Engineer: The target is 8-oxo-dGTP diphosphatase from Legionella.

Target sequence: MKVAVAVITDARQRILITQRSQKTTHAGYWEFPGGKLEAGEEATLALIREIEEEVGLEVLHYTFLGEVNHTYSQHRVSLLIYHVDKFSGEAYPREGQMDLRWVDANSLQQFAFPAANLEIIKLLKKQHIIYR

Starting binder: MDPAFRELWELAYFFEKVGGDREIIERYLEVFKDYLRDGSLSPEDRERARELIRLMNELIGRMEQ

The predicted pose of the binder on its target:
């Protein structure tokens, strides 16, 4: 299973996170925007499509940060992580998310994330994207 | 939360994000039901299992359309 994930930063280096709706697994947990690659779809096209669908932003610039792998029971999940540092539009919850926030990197630990998303935070620290 | 159950709970997050093979989702649905039958889960984890069963059934239903 492969998922494209966006770490979206604004001019103040705040990071966009969204709160999962009550109709979902991990209801009320926070996550970075993203979604599955469709059959034959390149990860960068999935990234652009999912970000527009979920939060209404047009991605203008991205860089690949890395891949996070998890194995659950016998299922392998791969997260393809992109840093999005340029976009147009204003973010809003388009898919029923309970909330959407721009947060300072040092505040991320105050939010509950699914376990795989915590690995994304570790990657950000390692690459000095969220330190100031 | 029971560690084995937590692993399945985390996996369900990805079934929702990526979809899955119906046969695989149906197999894990039975695992959650077995957890409820054997009474090993805490009250909180029983509620999580009931919600996961409901969500997995909804996911399967969308695959039939």
């Amino acid at each position: 299973m492969k998922v494209a994930v966006a770490v979206i930063t604004d001019a103040r280096q705040r990071i966009l996170i969204t709160q999962r709706s009550q109709k979902t697994t991990h209801a009320g947990y926070w996550e970075f925007p993203g979604g599955k690659l469709e059959a034959g779809e390149e990860a960068t096209l999935a990234l652009i499509r999912e970000i527009e669908e979920e939060v209404g932003l047009e991605v203008l610039h991205y860089t690949f940060l890395g891949e996070v792998n998890h194995t659950y029971s016998q299922h392998r999940v791969s997260l393809l992580i992109y840093h999005v540092d340029k976009f147009s539009g204003e973010a809003y919850p388009r898919e029923g998310q309970m909330d959407l926030r721009w947060v300072d990197a040092n505040s991320l630990q105050q939010f509950a994330f699914p376990a795989a998303n915590l690995e994304i935070i570790k990657l950000l620290k390692k690459q000095h994207i969220i330190y100031r | 939360m029971d560690p084995a159950f937590r692993e399945l709970w985390e996996l369900a997050y990805f079934f929702e994000k990526v979809g899955g093979d119906r046969e695989i989702i149906e197999r894990y649905l039975e695992v959650f039901k077995d957890y409820l039958r054997d009474g090993s889960l805490s009250p909180e984890d029983r509620e999580r299992a009931r919600e996961l069963i409901r969500l997995m059934n909804e996911l399967i239903g969308r695959m039939e359309q």

All structures and binding effects here are computational predictions, with no experimental measurements behind them.

The first mutant of the binder is L11K/F14R. L11 rests against target Y72 and H75, and F14 against target Y72, V77, L79 and A116. What happens?

Analyst: Computed binding goes down, so the starting binder remains the baseline. The mutant cannot be placed reliably, leaving its contacts unknown. Two positive charges probably suit this largely nonpolar patch poorly, since burying them means stripping away water.

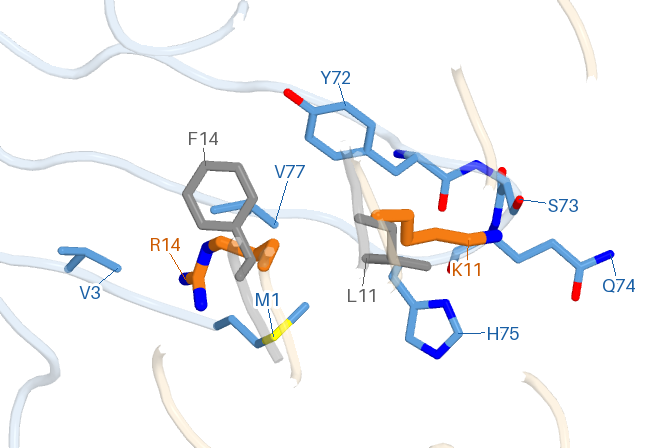
L11K/F14R is overlaid on the earlier pose near target Y72, H75 and V77, with old side chains gray, new ones orange and target residues blue. Dashes in these pictures mark polar contacts in a single prediction; the description keeps to bonds found in a majority of the models.

Engineer: What about E10M/Y13M? Binder E10 hydrogen-bonds to target H26 and the A115 backbone, and touches Y72. Binder Y13 hydrogen-bonds to target E31 and N117 and lies against R20 and P114.

Analyst: Computed binding drops, and no dependable pose emerges. Methionine offers nonpolar surface but is unlikely to replace the hydrogen bonds of a carboxylate or a hydroxyl. Either mutation could be responsible.

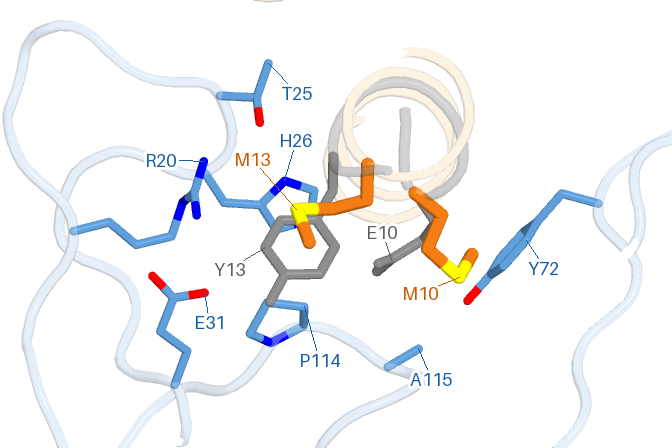
E10M/Y13M is overlaid on the earlier pose near target R20, H26, E31 and A115.

Engineer: Next is F14L/L29F. F14 sits on the target's Y72, V77, L79 and A116, while L29, in the binder's second helix, has no lasting contact.

Analyst: Computed binding goes up sharply, and this becomes the baseline. L14 meets target H70 and V77, while F29 has no steady partner. Binder Y13, F15 and V18 gain contacts with target A116, Y72 and V77 respectively, though V18 leaves target K36. The smaller leucine may let the first helix seat better, but a contribution from F29 cannot be excluded.

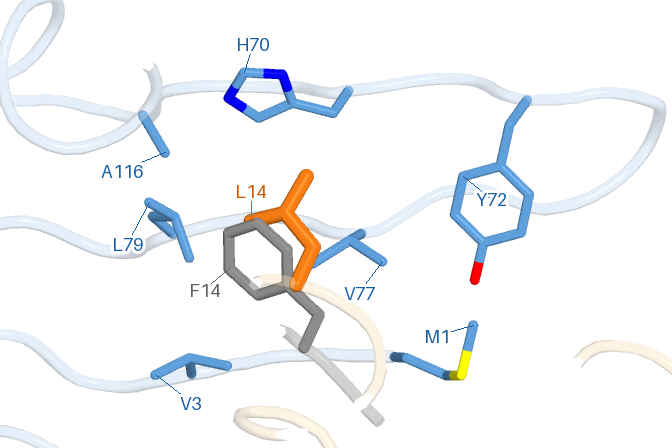
F14L is shown with target H70, Y72, V77 and L79.

Engineer: How does E16D/G61S fare? E16 forms a salt bridge with target R20, touches T24 and T25, and hydrogen-bonds to the side chain and backbone of T25. Binder G61 has no regular partner.

Analyst: It takes computed binding down. D16 keeps the salt bridge and hydrogen bonds but loses target T24, and binder S61 finds no steady contact. Aspartate is one carbon shorter, so it may make the same bonds with less favorable geometry.

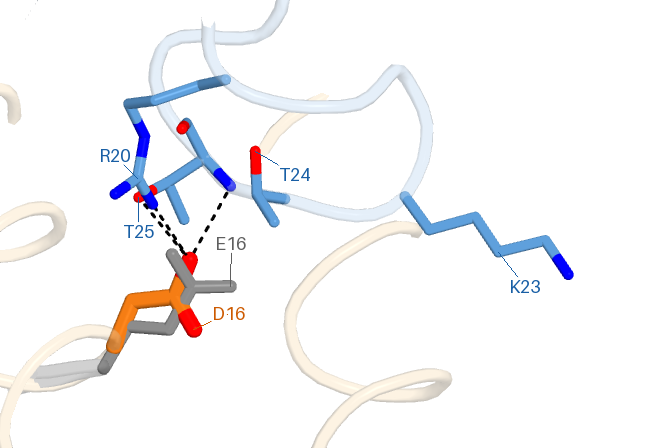
E16D is shown with target R20, T24 and T25.

Engineer: And Y28F/D45N? In the baseline, Y28 leans on target Y72, while D45, in the binder's third helix, makes no steady contact.

Analyst: Computed binding rises, and both mutations join the baseline. The pose shifts, putting binder F28 against target T25 and binder F29 against target T24 and T25. Binder W9 gains a hydrogen bond to target H26. Losing the hydroxyl may help ring 28 settle by the threonine methyl group, though binder N45, still without a partner, could act indirectly.

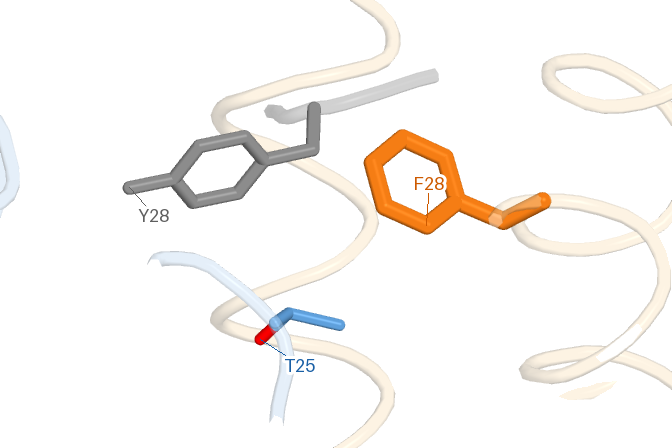
Y28F is shown by target T25, with the old binder overlaid on the new pose.

Engineer: Consider E10L/E16A. E10 bonds to target H26 and the A115 backbone, and E16 engages target R20, T24 and T25.

Analyst: Computed binding falls steeply, and the binder's placement is too uncertain to assign contacts. Neither new side chain can form hydrogen bonds or a salt bridge, so the pair probably removes important polar anchoring.

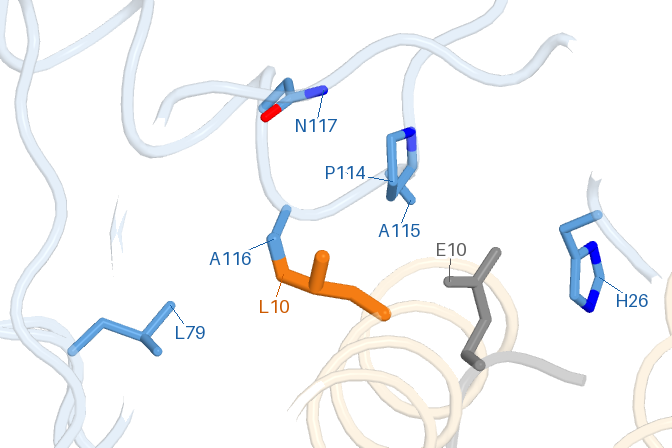
E10L is shown with target H26, P114 and A115.

Engineer: What does W9F/G61S do? W9 lies against target H26 and Y29 and hydrogen-bonds to that histidine. Binder G61 only grazes target H75.

Analyst: Computed binding goes up, making this the baseline. F9 keeps both ring contacts without the hydrogen bond, and S61 now meets target R76. Binder E10 and L11 pick up target Y72 and S73 respectively, and binder N57 moves from target Y72 to Q74. A smaller ring seems sufficient, and serine may add useful contact, but their shares cannot be separated.

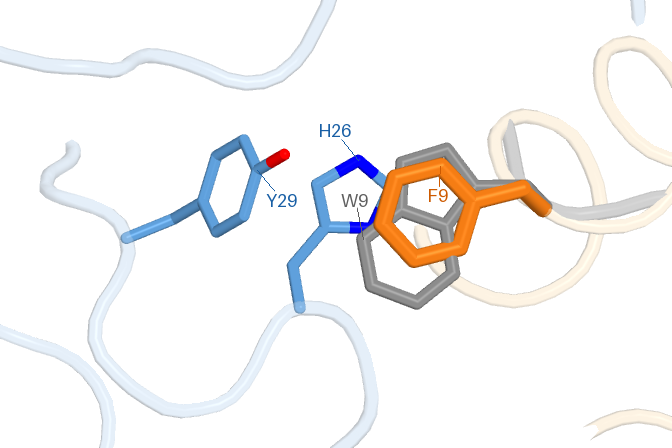
W9F is shown with target H26 and Y29.

Engineer: Next comes A4L/E16D. A4 has no steady contact, and E16 still holds target R20, T24 and T25.

Analyst: Computed binding is essentially unchanged, so the baseline stays. L4 finds no partner, and D16 again loses target T24. The binder's A12 backbone gains a hydrogen bond to target T25, and binder L14 touches target S73, which may offset that loss.

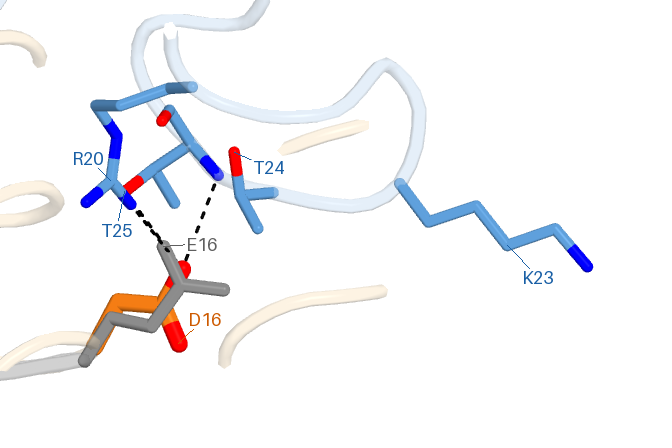
E16D appears beside target R20, K23, T24 and T25.

Engineer: What about D2E/E16D? D2 lies in a binder loop without a target partner, while E16 contacts target R20, T24 and T25.

Analyst: There is a large drop in computed binding. E2 stays unengaged, and D16 keeps target R20 and T25. The binder shifts, however, and its E7 and E10 lose target Y72. The shorter acid may pull the helix out of position, although the contacts hardly explain why A4L/E16D is tolerated.

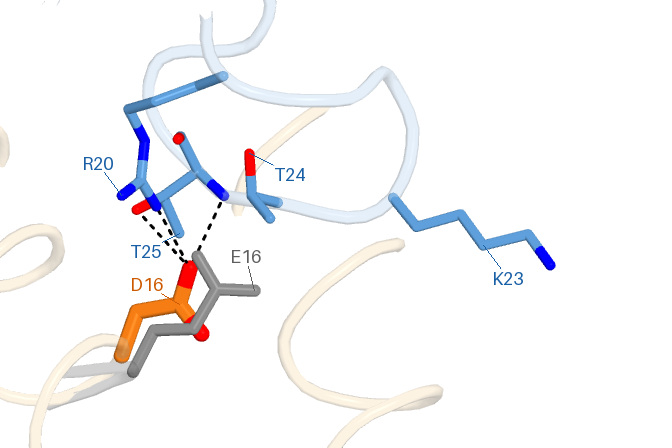
Target R20, T24 and T25 are drawn around E16D.

Engineer: And E16D/K33R? E16 has those same partners, and binder K33 has none on the target.

Analyst: Computed binding goes far down. R33 makes no steady contact, while D16 keeps the salt bridge but loses target T24 and the bond to the T25 side chain. The pose moves, again separating binder E7 and E10 from target Y72, which may contribute.

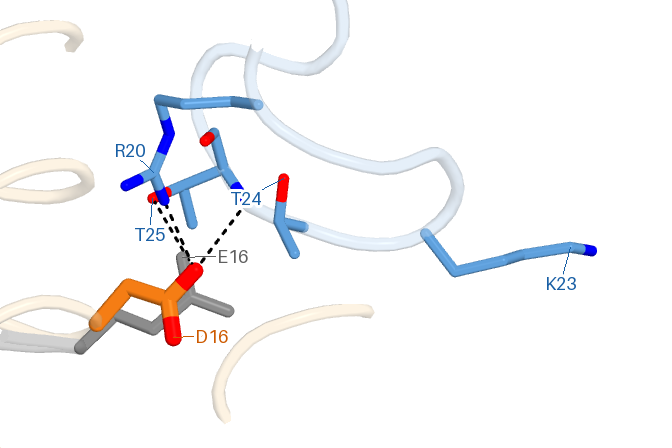
E16D is seen near target R20, K23 and T25.

Engineer: How about R6E/E16D? R6 just brushes target Y72, and E16 spans target R20, T24 and T25.

Analyst: This pair sends computed binding sharply down. E6 has no partner, yet D16 retains all the glutamate's contacts, so losing target T24 cannot be the whole explanation for these mutants. In the shifted pose, binder E10 loses target H26 and Y72. Helix placement is a likelier cause, and the charge reversal may play a part.

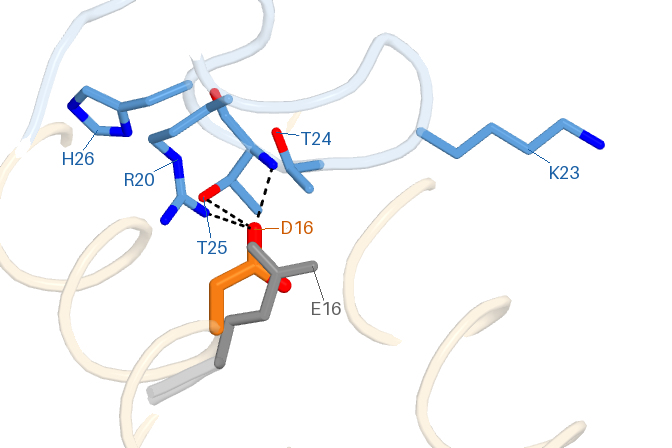
E16D is shown with target R20, T24, T25 and H26.

Engineer: Now E10P/K17R. E10 contacts target H26, Y72 and A115. Binder K17 forms a salt bridge with target E31, bonds to the G34 backbone, touches V3 and sits near the like-charged R20.

Analyst: Computed binding declines. R17 adds a salt bridge to target E54 but leaves V3, while binder P10 keeps only target Y72. Proline removes the glutamate's hydrogen bonds and tends to distort helices, which probably outweighs any benefit from arginine.

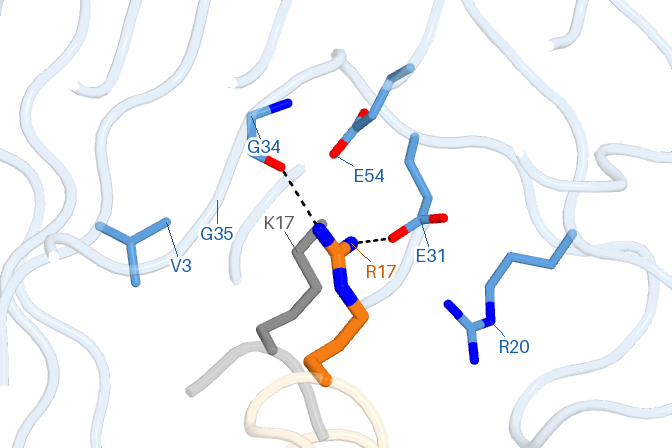
K17R is shown with target R20, E31, G34 and E54.

Engineer: What happens with E16D/F32E? E16 meets target R20, T24 and T25, and binder F32 has no lasting target contact.

Analyst: Computed binding drops a long way. D16 loses target T24, binder E32 finds no partner, and a shift takes binder E7 and E10 off target Y72. Replacing a nonpolar ring with a charge might also disturb the binder's own fold.

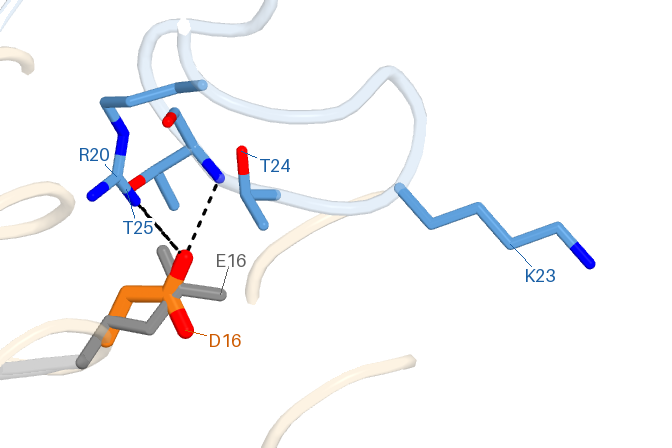
E16D is drawn alongside target R20, T24 and T25.

Engineer: Take E7T/F9H. E7 rests on target Y72, and F9 on target H26 and Y29.

Analyst: Computed binding goes down. T7 only skims target S73. H9 keeps both ring contacts and hydrogen-bonds to target H26, but binder E10 loses target A115 and binder Y13 loses its bond to target N117. The added bond apparently does not repay the losses along the helix.

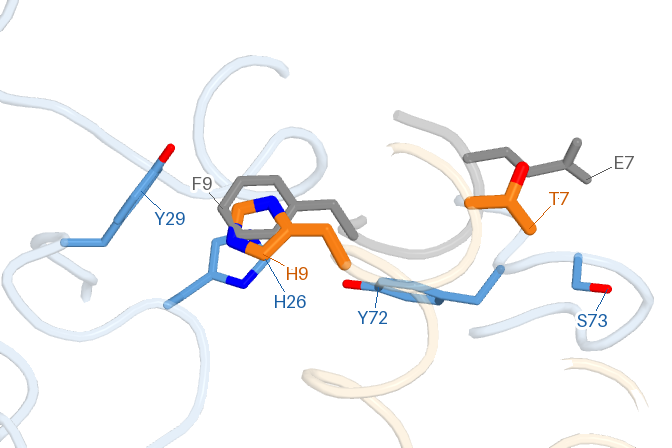
E7T/F9H is shown with target H26, Y29, Y72 and S73.

Engineer: And R22E/F29Y? R22 hydrogen-bonds to the backbone of target K23, and F29 lies against target T24 and T25.

Analyst: A steep fall in computed binding follows. The new tyrosine bonds to the target backbone at K23, T24 and T25, but binder E22 has no partner, and binder E10 loses target Y72 and its A115 backbone bond. Glutamate cannot donate a hydrogen bond as arginine does, and accommodating the hydroxyl may unsettle the first helix.

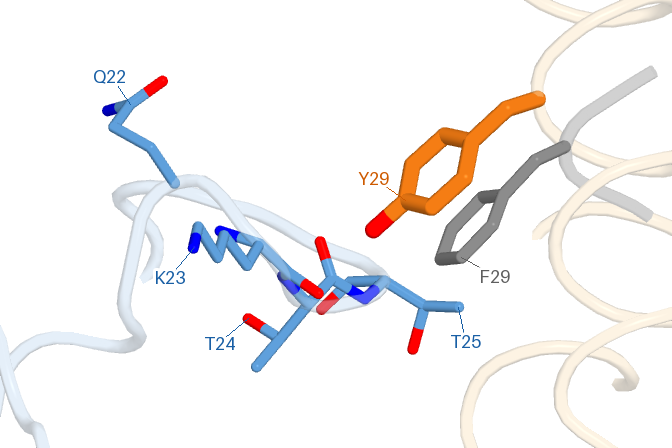
F29Y is shown with target K23, T24 and T25.

Engineer: R22M/F29H changes the same binder residues, which contact the target loop from K23 to T25. What results?

Analyst: Computed binding again goes down sharply. Neither new residue holds the target, and the pose shifts. Both mutants are consistent with this loop favoring a hydrogen-bond donor at binder position 22 and a nonpolar ring at 29, though neither separates the two.

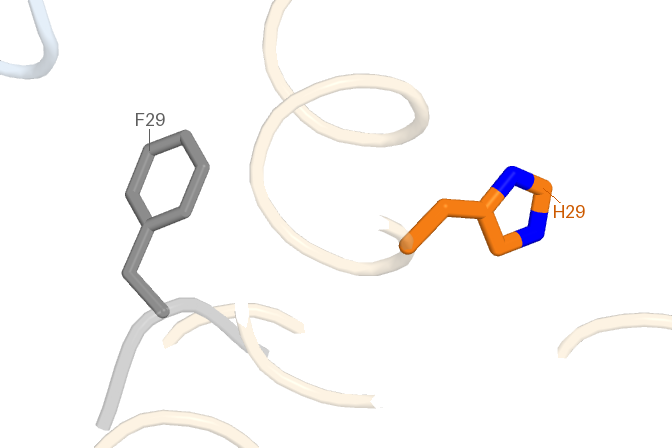
F29H is shown with the old binder overlaid on the new pose and no target residue near enough to draw.

Engineer: What about L14F/S61G? L14 touches target V77, and S61 touches target R76.

Analyst: Restoring these starting residues lowers computed binding greatly. F14 reaches target H70, Y72, V77 and A116, but G61 has no partner, binder I60 loses target R76, and binder K17 loses target V3. The ring touches more yet may wedge its neighbors away. That fits the earlier gain with F14L/L29F, although position 14 never changes alone.

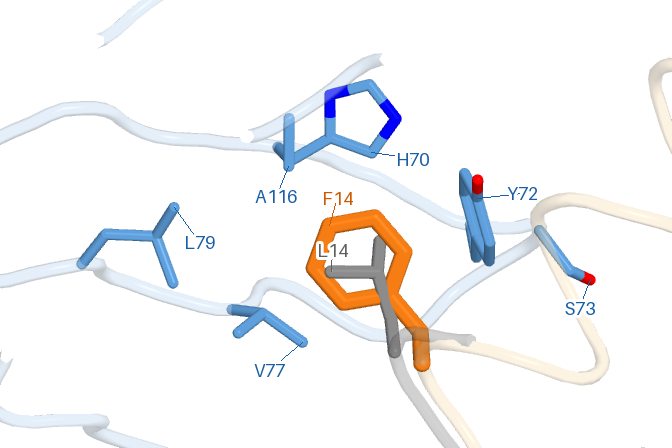
L14F is shown with target H70, Y72, V77 and A116.

Engineer: How does E16D/F29L do? Both original residues touch target T24 and T25, and E16 also pairs with target R20.

Analyst: Computed binding falls heavily. D16 loses target T24, L29 makes no steady contact, and the binder shifts. Shrinking both side chains probably leaves this target loop with too little support.

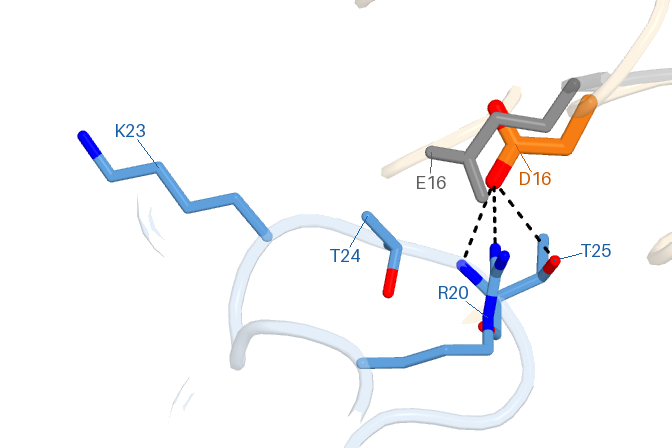
E16D appears with target R20, T24 and T25.

Engineer: Next is Y13T/N57H. Y13 lies against target R20, H26 and P114 and bonds to E31 and N117. Binder N57 touches target Q74.

Analyst: Computed binding goes down by a wide margin. In a shifted pose, T13 bonds to target T25 and touches H26 and Y72, while H57 bonds to target S73, Q74 and H75. Binder E10 loses its hydrogen bonds to target H26 and A115. Threonine is probably too short to fill the tyrosine's site, and the new bonds do not appear to compensate.

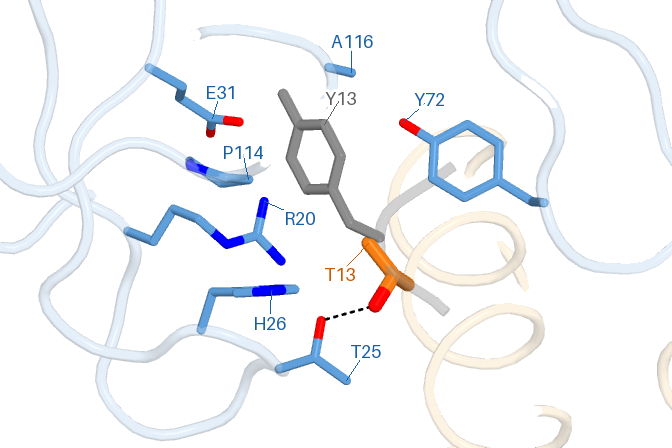
Y13T is shown with target R20, T25, H26, E31 and P114.

Engineer: Which design comes out best overall?

Analyst: The baseline carrying W9F/F14L/Y28F/L29F/D45N/G61S, whose computed binding is far above that of the start and whose interface is predicted with confidence.

Its sequence is: MDPAFRELFELAYLFEKVGGDREIIERFFEVFKDYLRDGSLSPENRERARELIRLMNELISRMEQ

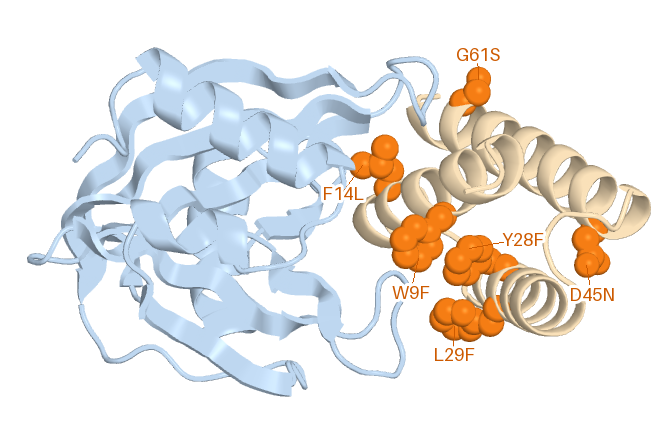
The final complex shows the target in pale blue and the binder in pale orange, with side chains that differ from the start as orange spheres.

Engineer: What does this target want from a binder?

Analyst: The predictions favor a first helix with well-placed polar anchors: E10 for target H26 and the A115 backbone, Y13 for target E31 and N117, E16 for target R20 and T25, and a positive residue at 17 for target E31. Around them, they favor phenylalanine at 9 against target H26 and Y29, and leucine at 14 against target V77. Binder R22, F28 and F29 support the target loop from K23 to T25, while binder S61 meets target R76.

They disfavor charges at binder positions 11 and 14, nonpolar replacements for the anchors, and polar or smaller residues at 29. Aspartate at 16 is at best tolerated. Because the mutations come in pairs, these preferences are inferences, but added hydrogen bonds repeatedly fail to raise computed binding when the first helix loses its own.